# Reading a Nanobody Interface: Greasy Patches Among Charges

The target is a 7,8-dihydro-8-oxoguanine triphosphatase-like protein from Cynipoidea, and the binder is a nanobody of 118 residues. Enzymes of this family clear oxidized nucleotides from the cell's pool.

The site poses a mixed chemical problem. Phe34 sits on a loop beside Gly33, Asp35 and Gln36, while strands present Phe10, Phe78 and Leu87. Around these greasy surfaces lie charges of both signs: Lys8, Lys45 and Lys123, but also Glu82, Glu83, Asp125 and Asp148. A binder has to cover the first group without mismatching the second.

Every structure here, and every gain, loss or tie, is a computed estimate and not a laboratory result. Residues are numbered sequentially along each chain, not by an antibody scheme.

Target sequence: MMASEKEKLFTLVFVKNENGGNPQILLGLKKKGFDQGMWNGFGGKVEINESILEGALRELREECGLTGELKKLGVLHFHGREEETILVVHVLHTYSYNGAIIESEEMQPKWFGIKEIPFGEMKEDARFWFDHMLKGKFFKGYFRYENDRVIDHNIDELTKLEEN

Starting nanobody, the first running best: QVQLQESGGGLVQAGGSLRLSCAASGYDFSTSRNGWYRQAPGKEREFVAAIRGSGRTLYADSVKGRFTISRDNAKNTVYLQMNSLKPEDTAVYYCAAKISIFDDELYWGQGTQVTVSS

Predicted structure:
């Protein structure tokens, strides 16, 4: 057992729309701080006593006012060079959402066409796994970061998600 | 040890210019996020500008078009060029760094006073 390794659990939700054959994805613009101006899906840290799904639904509601039928697509593991902590990000999506999209203090939501996704204004890892997520594929990913830079990665497409 | 040391603050007339510098040490400067916050008396510390490891820059709306952030990776130094200064820009300016995606903690310099007289 690696006594020093610890995991922090996060969720990340992507809301999708077929839009009459012109598919779109909802992303949020981070409004504050050093991450200001970066786009991502909606999510955050899973709290004590909540499941992955419960956390994902809570964050989606808090950040853009939506709820929906969320389905897991994959999991990403982020490792640092000197960090003991591993970030474990559970990726979910939905085509079936309810509510009015609202801007929160943290995020400004916006729909993007698939070909208009602003990878240059997103975390460096996104370009390696977004295609899997956009196509609704099951996947798992491994990333090693040094500061803001991906220095190693691996993406595996899966035929099914692991239990749990 | 992470160390951030600001310089370049002072008194300037409205409409004038000032250039702040922040010398950094103790971390991988070129791949980290570096930037500036400011705090006016009785107010919360607020974001001003940042430059990411990629080189991409960010600005608060209140300073866009007037302030320019830049860096010199060879000197481990981040700069804030402040033009068209207004009395509302009066504040202590803090250099800040975010070094790891695994830690939400920002590292701070000691601050340098900028005073814009009308």
């Amino acid at each position: 057992m690696m006594a020093s390794e610890k995991e922090k659990l996060f969720t990340l939700v992507f809301v999708k729309n077929e839009n009459g054959g012109n598919p779109q994805i909802l992303l949020g613009l981070k409004k504050k701080g050093f991450d200001q101006g970066m786009w991502n899906g909606f999510g955050g840290k899973v709290e004590i006593n909540e499941s992955i799904l419960e956390g994902a639904l809570r964050e989606l509601r808090e950040e853009c006012g939506l709820t929906g039928e969320l389905k897991k697509l994959g999991v990403l593991h982020f490792h640092g060079r000197e960090e003991e902590t591993i970030l474990v990000v559970h990726v979910l999506h939905t085509y079936s959402y309810n509510g009015a999209i609202i801007e929160s203090e943290e995020m400004q939501p916006k729909w993007f066409g698939i070909k208009e996704i602003p990878f240059g204004e997103m975390k460096e890892d996104a370009r390696f796994w977004f295609d899997h997520m956009l196509k609704g594929k099951f996947f798992k990913g491994y990333f090693r970061y040094e500061n803001d830079r991906v220095i190693d990665h691996n993406i595996d497409e899966l035929t099914k998600l692991e239990e749990n | 040890q992470v160390q951030l040391q600001e310089s370049g603050g002072g008194l300037v007339q409205a409409g004038g210019s000032l250039r702040l510098s922040c010398a950094a040490s103790g971390y991988d400067f070129s791949t980290s996020r570096n930037g500036w916050y400011r705090q006016a008396p009785g107010k919360e510390r607020e974001f001003v500008a940042a430059i990411r490891g990629s080189g991409r820059t960010l600005y608060a709306d209140s300073v866009k078009g007037r302030f320019t952030i830049s860096r010199d990776n060879a000197k481990n130094t981040v700069y804030l060029q402040m033009n068209s200064l207004k009395p509302e820009d009066t504040a202590v300016y803090y250099c800040a760094a975010k070094i790891s995606i695994f830690d939400d903690e920002l590292y701070w310099g000691q601050g340098t006073q900028v005073t814009v007289s009308s």

## The Bases of the Loops

Problem 1. In the starting nanobody, Ala96 and Ile99 lie in CDR3. The modelling cannot place this binder reliably, so neither residue has a known contact. A mutant carries A96F and I99Y, both to larger aromatic residues. How is it predicted to fare against the running best?

Solution. It is predicted to fare worse, and neither edit is kept. The mutant has no reliable placement either, so contacts cannot explain the drop.

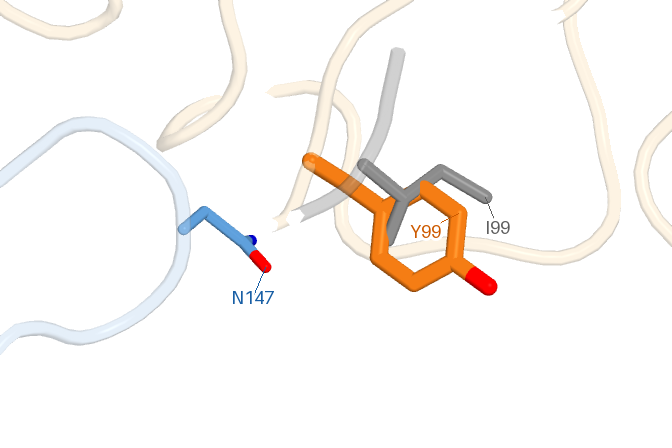
Close-up of I99Y near target Asn147, with the old side chain gray, the new one orange and the target blue. Throughout, dashed lines are the polar contacts of just the one model drawn; a bond that most other predictions lack is treated as absent in the text.

Problem 2. Gly35, in CDR1, and Ala50, in CDR2, are both small, and their contacts are still unknown. The next mutant enlarges them with G35M and A50V. Does this sacrifice predicted binding strength?

Solution. Yes, some predicted strength is sacrificed, and the running best stays as it is. There is again no trustworthy pose, so any reason would be a guess.

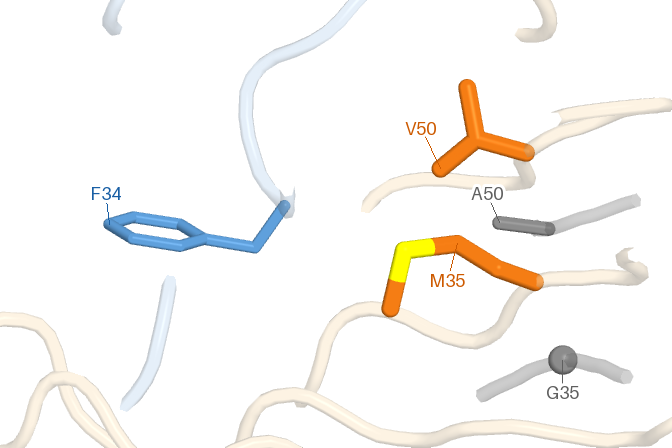
Close-up of G35M and A50V, with target Phe34 drawn.

## The Tip of CDR3 and the Face of CDR2

Problem 3. Ile101 sits near the middle of CDR3, also without a known contact. I101W is the only edit in this mutant. Would it be expected to raise or lower binding?

Solution. It most likely raises it, and Trp101 is carried forward. The model now settles into a defined pose, with Trp101 lying against the target's Phe78, Lys123 and Tyr145. The likely reason is that a broad aromatic ring offers more surface to this patch. Since the edit stands alone, the predicted gain belongs to it.

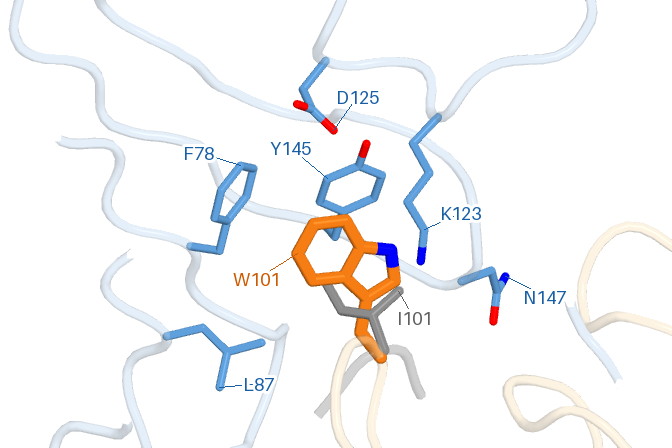
Close-up of I101W, with target residues including Phe78, Lys123 and Tyr145 drawn.

Problem 4. With a pose in hand, old contacts can be read. In CDR2, Arg52 hydrogen-bonds through its side chain to the backbone of target Phe34 and rests against Met38, while Tyr59 uses its own backbone to hydrogen-bond Gln36. In CDR3, Ala96 touches Phe34. The edits are R52E, Y59F and A96L. Does the mutant retain, exceed or fall short of the running best's predicted binding?

Solution. It falls far short in the prediction, and all three edits are dropped. The defined pose disappears. Replacing a positive side chain with a negative one at 52 may contribute, but the three edits cannot be separated.

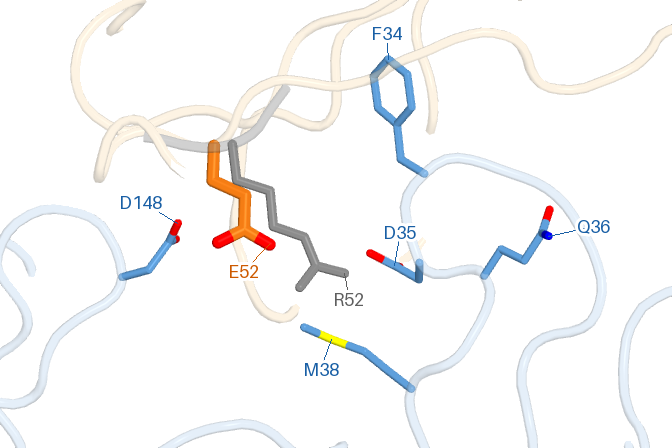
Close-up of R52E, with target Phe34, Asp35, Gln36, Met38 and Asp148 drawn.

Problem 5. Ser54 in CDR2 has no steady contact, whereas Ala96 and Leu106, both in CDR3, lie against target Phe34. A mutant combines S54N, A96R and L106K. How should it fare?

Solution. Much worse, by prediction, so the running best is unchanged. The pose is lost again. A plausible reason is that two positive side chains are poor substitutes for nonpolar ones beside Phe34, though the share of each edit is unknown.

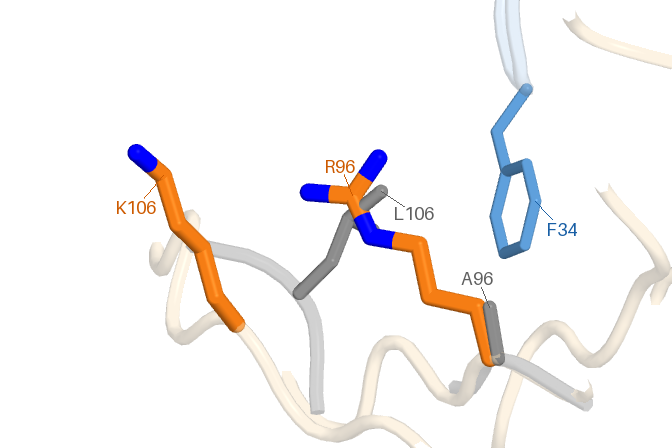
Close-up of A96R and L106K laid onto the earlier pose, with target Phe34 drawn.

Problem 6. Arg33 in CDR1 does several things at once: it touches target Phe34, forms a salt bridge with Asp148, and sits near the like-charged Lys123. Trp101 still covers Phe78, Lys123 and Tyr145. The edits are R33Y and W101E. Is predicted strength sacrificed?

Solution. Yes, the mutant is predicted to bind less well, and both edits are discarded. No dependable pose remains. Glu101 probably cannot replace the nonpolar surface of tryptophan, but R33Y may also play a part.

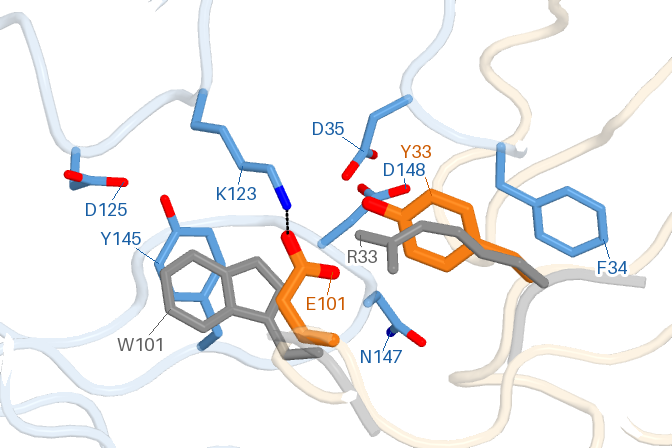
Close-up of W101E and R33Y, with target residues including Phe34, Lys123, Tyr145 and Asp148 drawn.

Problem 7. Leu58 in CDR2 makes only slight contact with the target's Gly33, Phe34 and Gln36; Trp101 keeps its patch. The mutant pairs L58V with W101M. Would binding be expected to rise or fall?

Solution. Neither; predicted binding is about unchanged, and the running best keeps Leu58 and Trp101. Val58 now rests on Gln36, and Met101 still reaches Phe78 and Tyr145 but not Lys123. Nearby, binder Phe102 gains contacts with Lys8 and Glu83, while Asp103 loses a salt bridge with Lys8. Methionine is also nonpolar, which may be why the patch tolerates it.

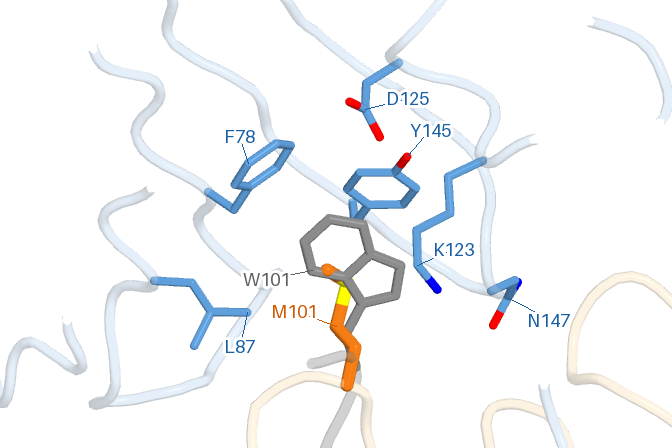
Close-up of W101M, with target residues including Phe78, Lys123 and Tyr145 drawn.

Problem 8. Gly35 just grazes target Phe34, Leu58 lightly touches Gly33, Phe34 and Gln36, and Ile99 has no steady contact. The edits are G35D, L58Y and I99N. Does the mutant retain, exceed or fall short of the predicted binding?

Solution. It falls far short by prediction, and nothing is carried forward. The pose is gone. Placing a larger, charged side chain at Gly35 is a likely fault, though the other edits may share the blame.

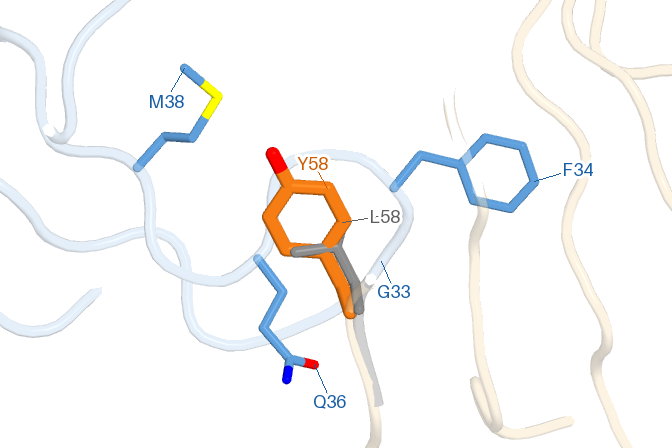
Close-up of L58Y laid onto the earlier pose, with target Gly33, Phe34, Gln36 and Met38 drawn.

## The Charged Rim and the CDR3 Arm

Problem 9. Arg33 still pairs with target Asp148 and still sits near Lys123. Ser54 has no steady contact, and Asp103 in CDR3 forms a salt bridge with Lys8. A mutant has R33A, S54D and D103I. How might it fare?

Solution. Better, according to the prediction, and all three edits enter the running best. Ala33 keeps the contact with Phe34, and Ile103 now meets Thr85. Two salt bridges are gone, binder Phe47 leaves Phe34, and Asp54 lies near the like-charged Asp148. Relief of the Arg33–Lys123 repulsion may help, but the contacts do not fully explain the gain.

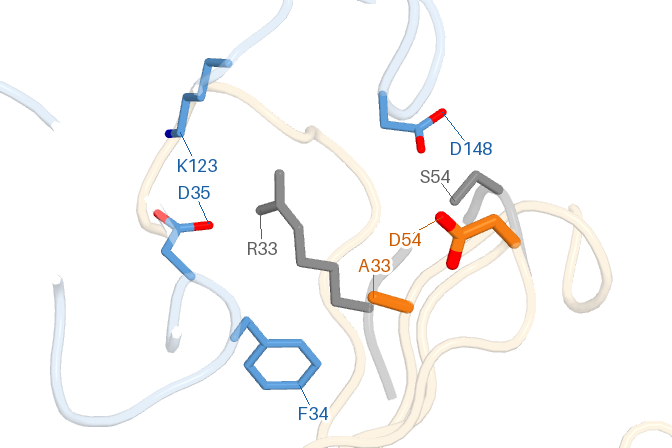
Close-up of R33A and S54D, with target Phe34, Asp35, Lys123 and Asp148 drawn.

Problem 10. In the new running best, Leu58 rests on target Phe34 and Ile103 on Thr85. The edits are L58Y and I103H. Is predicted strength sacrificed?

Solution. Yes, the prediction drops, and Leu58 and Ile103 stay. Tyr58 shifts to Gln36, while His103 reaches Phe10 and Leu87. Those contacts look reasonable on paper, so they do not explain the loss.

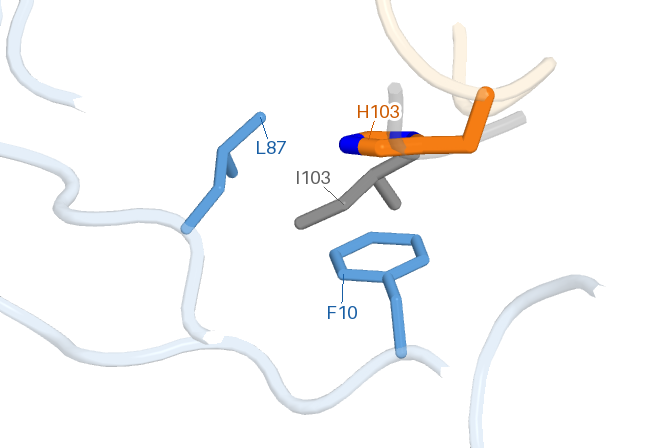
Close-up of I103H, the old binder laid onto the new pose, with target Phe10 and Leu87 drawn.

Problem 11. Thr31 in CDR1 touches target Asn147, Leu58 covers Phe34, and Phe102 in CDR3 lies among Phe78, His79, Gly80, Leu87 and Tyr145. The mutant carries T31F, L58S and F102D. Should binding rise or fall?

Solution. It most likely falls, and the edits are not kept. The whole pose shifts. Phe31 takes over the patch that Phe102 held, Ser58 hydrogen-bonds to the backbone of Gly33, and Asp102 ends up against Phe10. A charged side chain on a phenylalanine is probably a poor match, but the shift prevents a firm assignment.

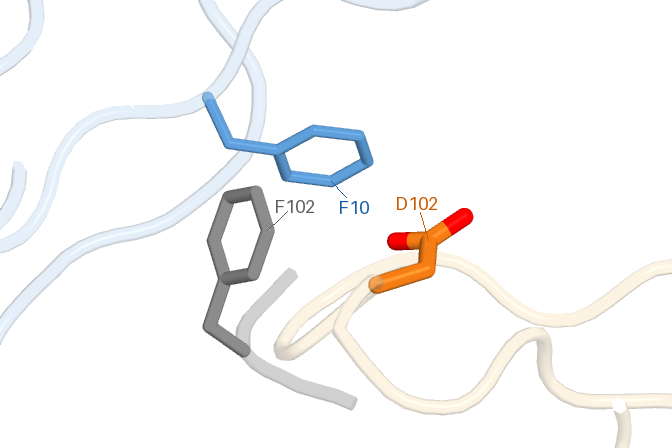
Close-up of F102D, the old binder laid onto the new pose, with target Phe10 drawn.

Problem 12. Asp54 sits near the like-charged Asp148 of the target. Lys98 in CDR3 touches Phe34 and pairs with Asp35, though Lys123 is close. Phe102 still holds its aromatic patch. The edits are D54S, K98R and F102R. Does the mutant retain, exceed or fall short of the predicted binding?

Solution. It exceeds it in the prediction, and all three edits are carried forward. Ser54 only grazes Asn147 and Asp148, and Arg98 repeats lysine's contacts. Arg102 keeps Phe78 and Tyr145 and adds a salt bridge with Asp125, despite nearby Lys123. Better charge matching is the likely theme, with credit shared.

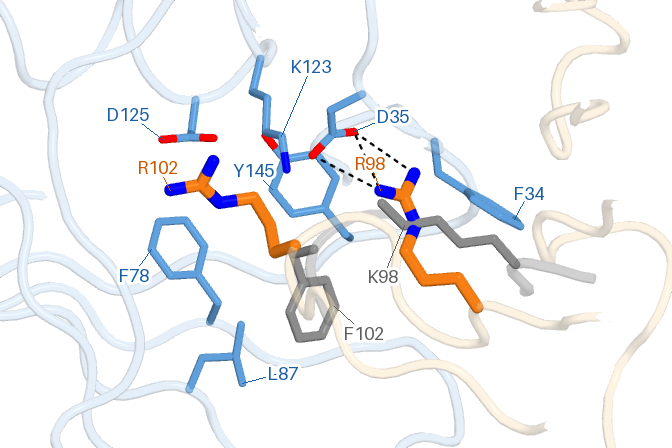
Close-up of F102R and K98R, with target residues including Asp35, Phe78, Lys123 and Asp125 drawn.

Problem 13. Leu58 rests on target Phe34, Ile103 on Thr85 and Leu87, and Asp104, also in CDR3, has no steady contact. A mutant brings in L58V, I103D and D104P. How does it fare?

Solution. Far better, by prediction, and it becomes the running best. Val58 makes only light contact with Gly33, Phe34 and Gln36. Asp103 regains the salt bridge with Lys8 and still touches Leu87, while Pro104 meets Phe10. Opposite charges at 103 and Lys8 may help, yet losing that same bridge in Problem 9 accompanied a gain, so the combination keeps the credit.

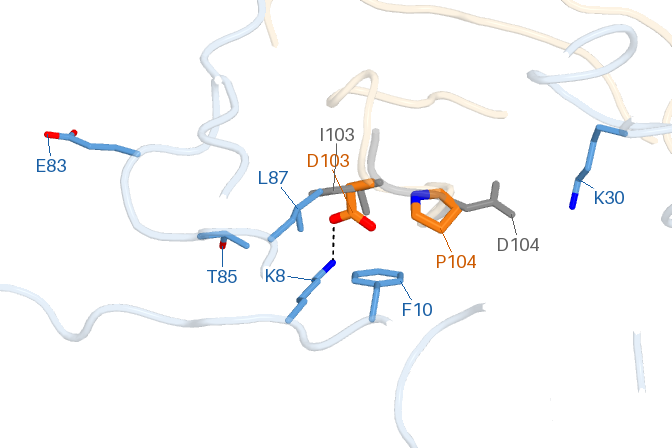
Close-up of I103D and D104P, with target residues including Lys8, Phe10 and Leu87 drawn.

Problem 14. Gly35 grazes target Phe34, Tyr59 offers its backbone hydrogen bond to Gln36, and Arg102 pairs with Asp125 while touching Phe78, Lys123 and Tyr145. The edits are G35I, Y59H and R102H. Does this sacrifice predicted strength?

Solution. Yes, a great deal of it, and the running best is untouched. The model finds no reliable pose. The added bulk at Gly35 is a plausible cause, though the edits are not tested apart.

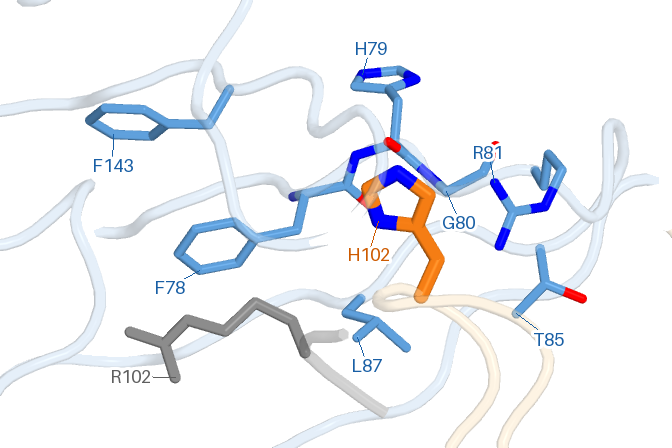
Close-up of R102H laid onto the earlier pose, with target residues including Phe78, Gly80 and Leu87 drawn.

Problem 15. Arg56 in CDR2 has no steady contact, Tyr59 keeps its backbone bond to target Gln36, and Leu106 lies against Phe34. The mutant has R56K, Y59S and L106P. Should binding rise or fall?

Solution. It most likely falls steeply, so these edits are dropped. Lys56 remains without steady contact, Ser59 preserves the backbone bond, and Pro106 only skims Phe34. Ser54 gains a backbone hydrogen bond to Asn147 and Arg102 reaches Leu87, but Trp101 leaves Asn147. Reduced nonpolar contact at 106 may matter, though it seems small for so large a drop.

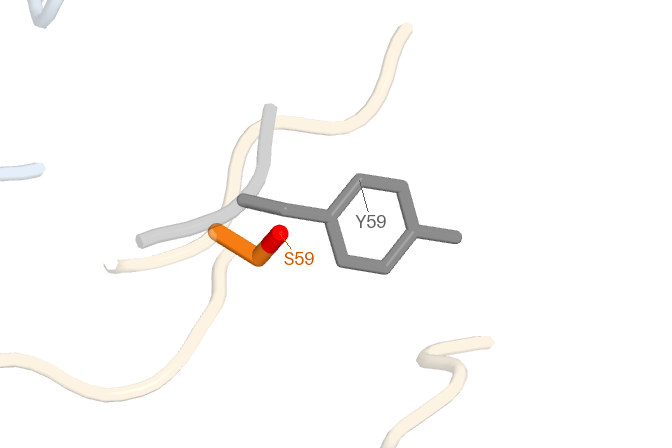
Close-up of Y59S, with no target residue close enough to be drawn.

Problem 16. In CDR3, Ile99 makes a backbone hydrogen bond to target Arg81, and Ser100 lightly touches Leu87. The edits are I99L and S100I. Does the mutant retain, exceed or fall short of the predicted binding?

Solution. It exceeds it by prediction, and both edits are carried forward. Leu99 now lies on Glu83, and Ile100 covers Gly80, Glu83, Thr85 and Leu87. Thr31 and Phe47 also gain contacts, with Glu146 and Asn147 and with Phe34 respectively, while Arg52 gives up its bond to the Phe34 backbone. Extra nonpolar surface at 100 is the likely help, though the pair is untested separately.

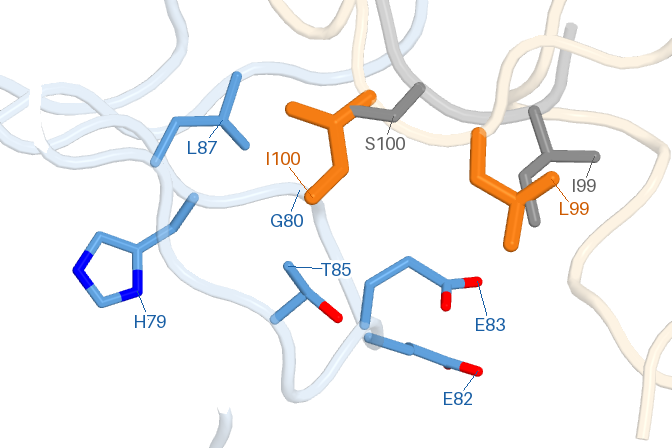
Close-up of S100I and I99L, with target residues including Gly80, Glu83, Thr85 and Leu87 drawn.

## The Whole Interface

This last mutant is the overall best, predicted to bind far better than the starting nanobody, and its modelled pose is confident.

Final nanobody: QVQLQESGGGLVQAGGSLRLSCAASGYDFSTSANGWYRQAPGKEREFVAAIRGSGRTVYADSVKGRFTISRDNAKNTVYLQMNSLKPEDTAVYYCAARLIWRDPELYWGQGTQVTVSS

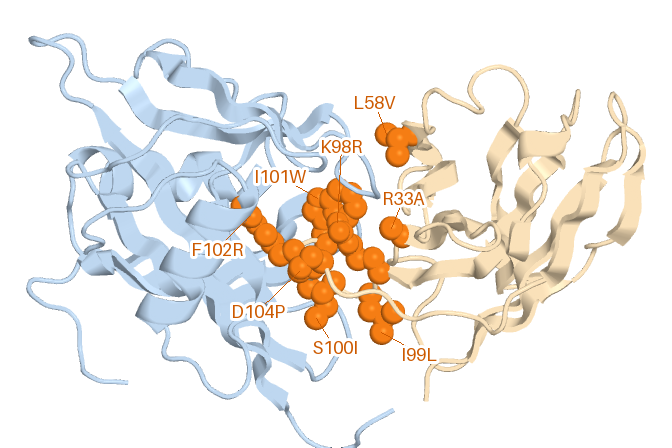
The whole final complex, target pale blue and binder pale orange, with side chains that differ from the start as orange spheres.

## What This Target Wants from a Binder

The predictions favor a snug nonpolar seat around target Phe34, built from Ala33, Ala50, Ala96, Leu106 and the framework residues Tyr37 and Phe47. Small residues suit its base: every larger side chain tried at 35, 50 or 96 comes with a predicted loss, though always alongside other edits. Position 106 favors leucine over lysine or proline, with the same caution. At 58, valine appears in a neutral and a favorable mutant, while tyrosine and serine appear only in poorer ones.

Position 101 gives the clearest lesson, because I101W is tested alone: a large nonpolar side chain is favored there. Methionine appears tolerable, while glutamate accompanies a loss. Nonpolar residues at 99 and 100 also suit the strand surface near Leu87, although tyrosine at 99 accompanies a loss.

Around this core, charges should match. In the final model, Arg52 pairs with Asp148, Arg98 with Asp35, Arg102 with Asp125, and both Asp103 and Glu105 with Lys8. Position 103 remains ambiguous, since isoleucine and aspartate each appear in improved mutants. The predictions advise against bulk at Gly35 and charged side chains in place of the nonpolar ones beside Phe34. Like charges placed close together are best avoided too, though Asp28 near Glu82 shows that the final model still tolerates one.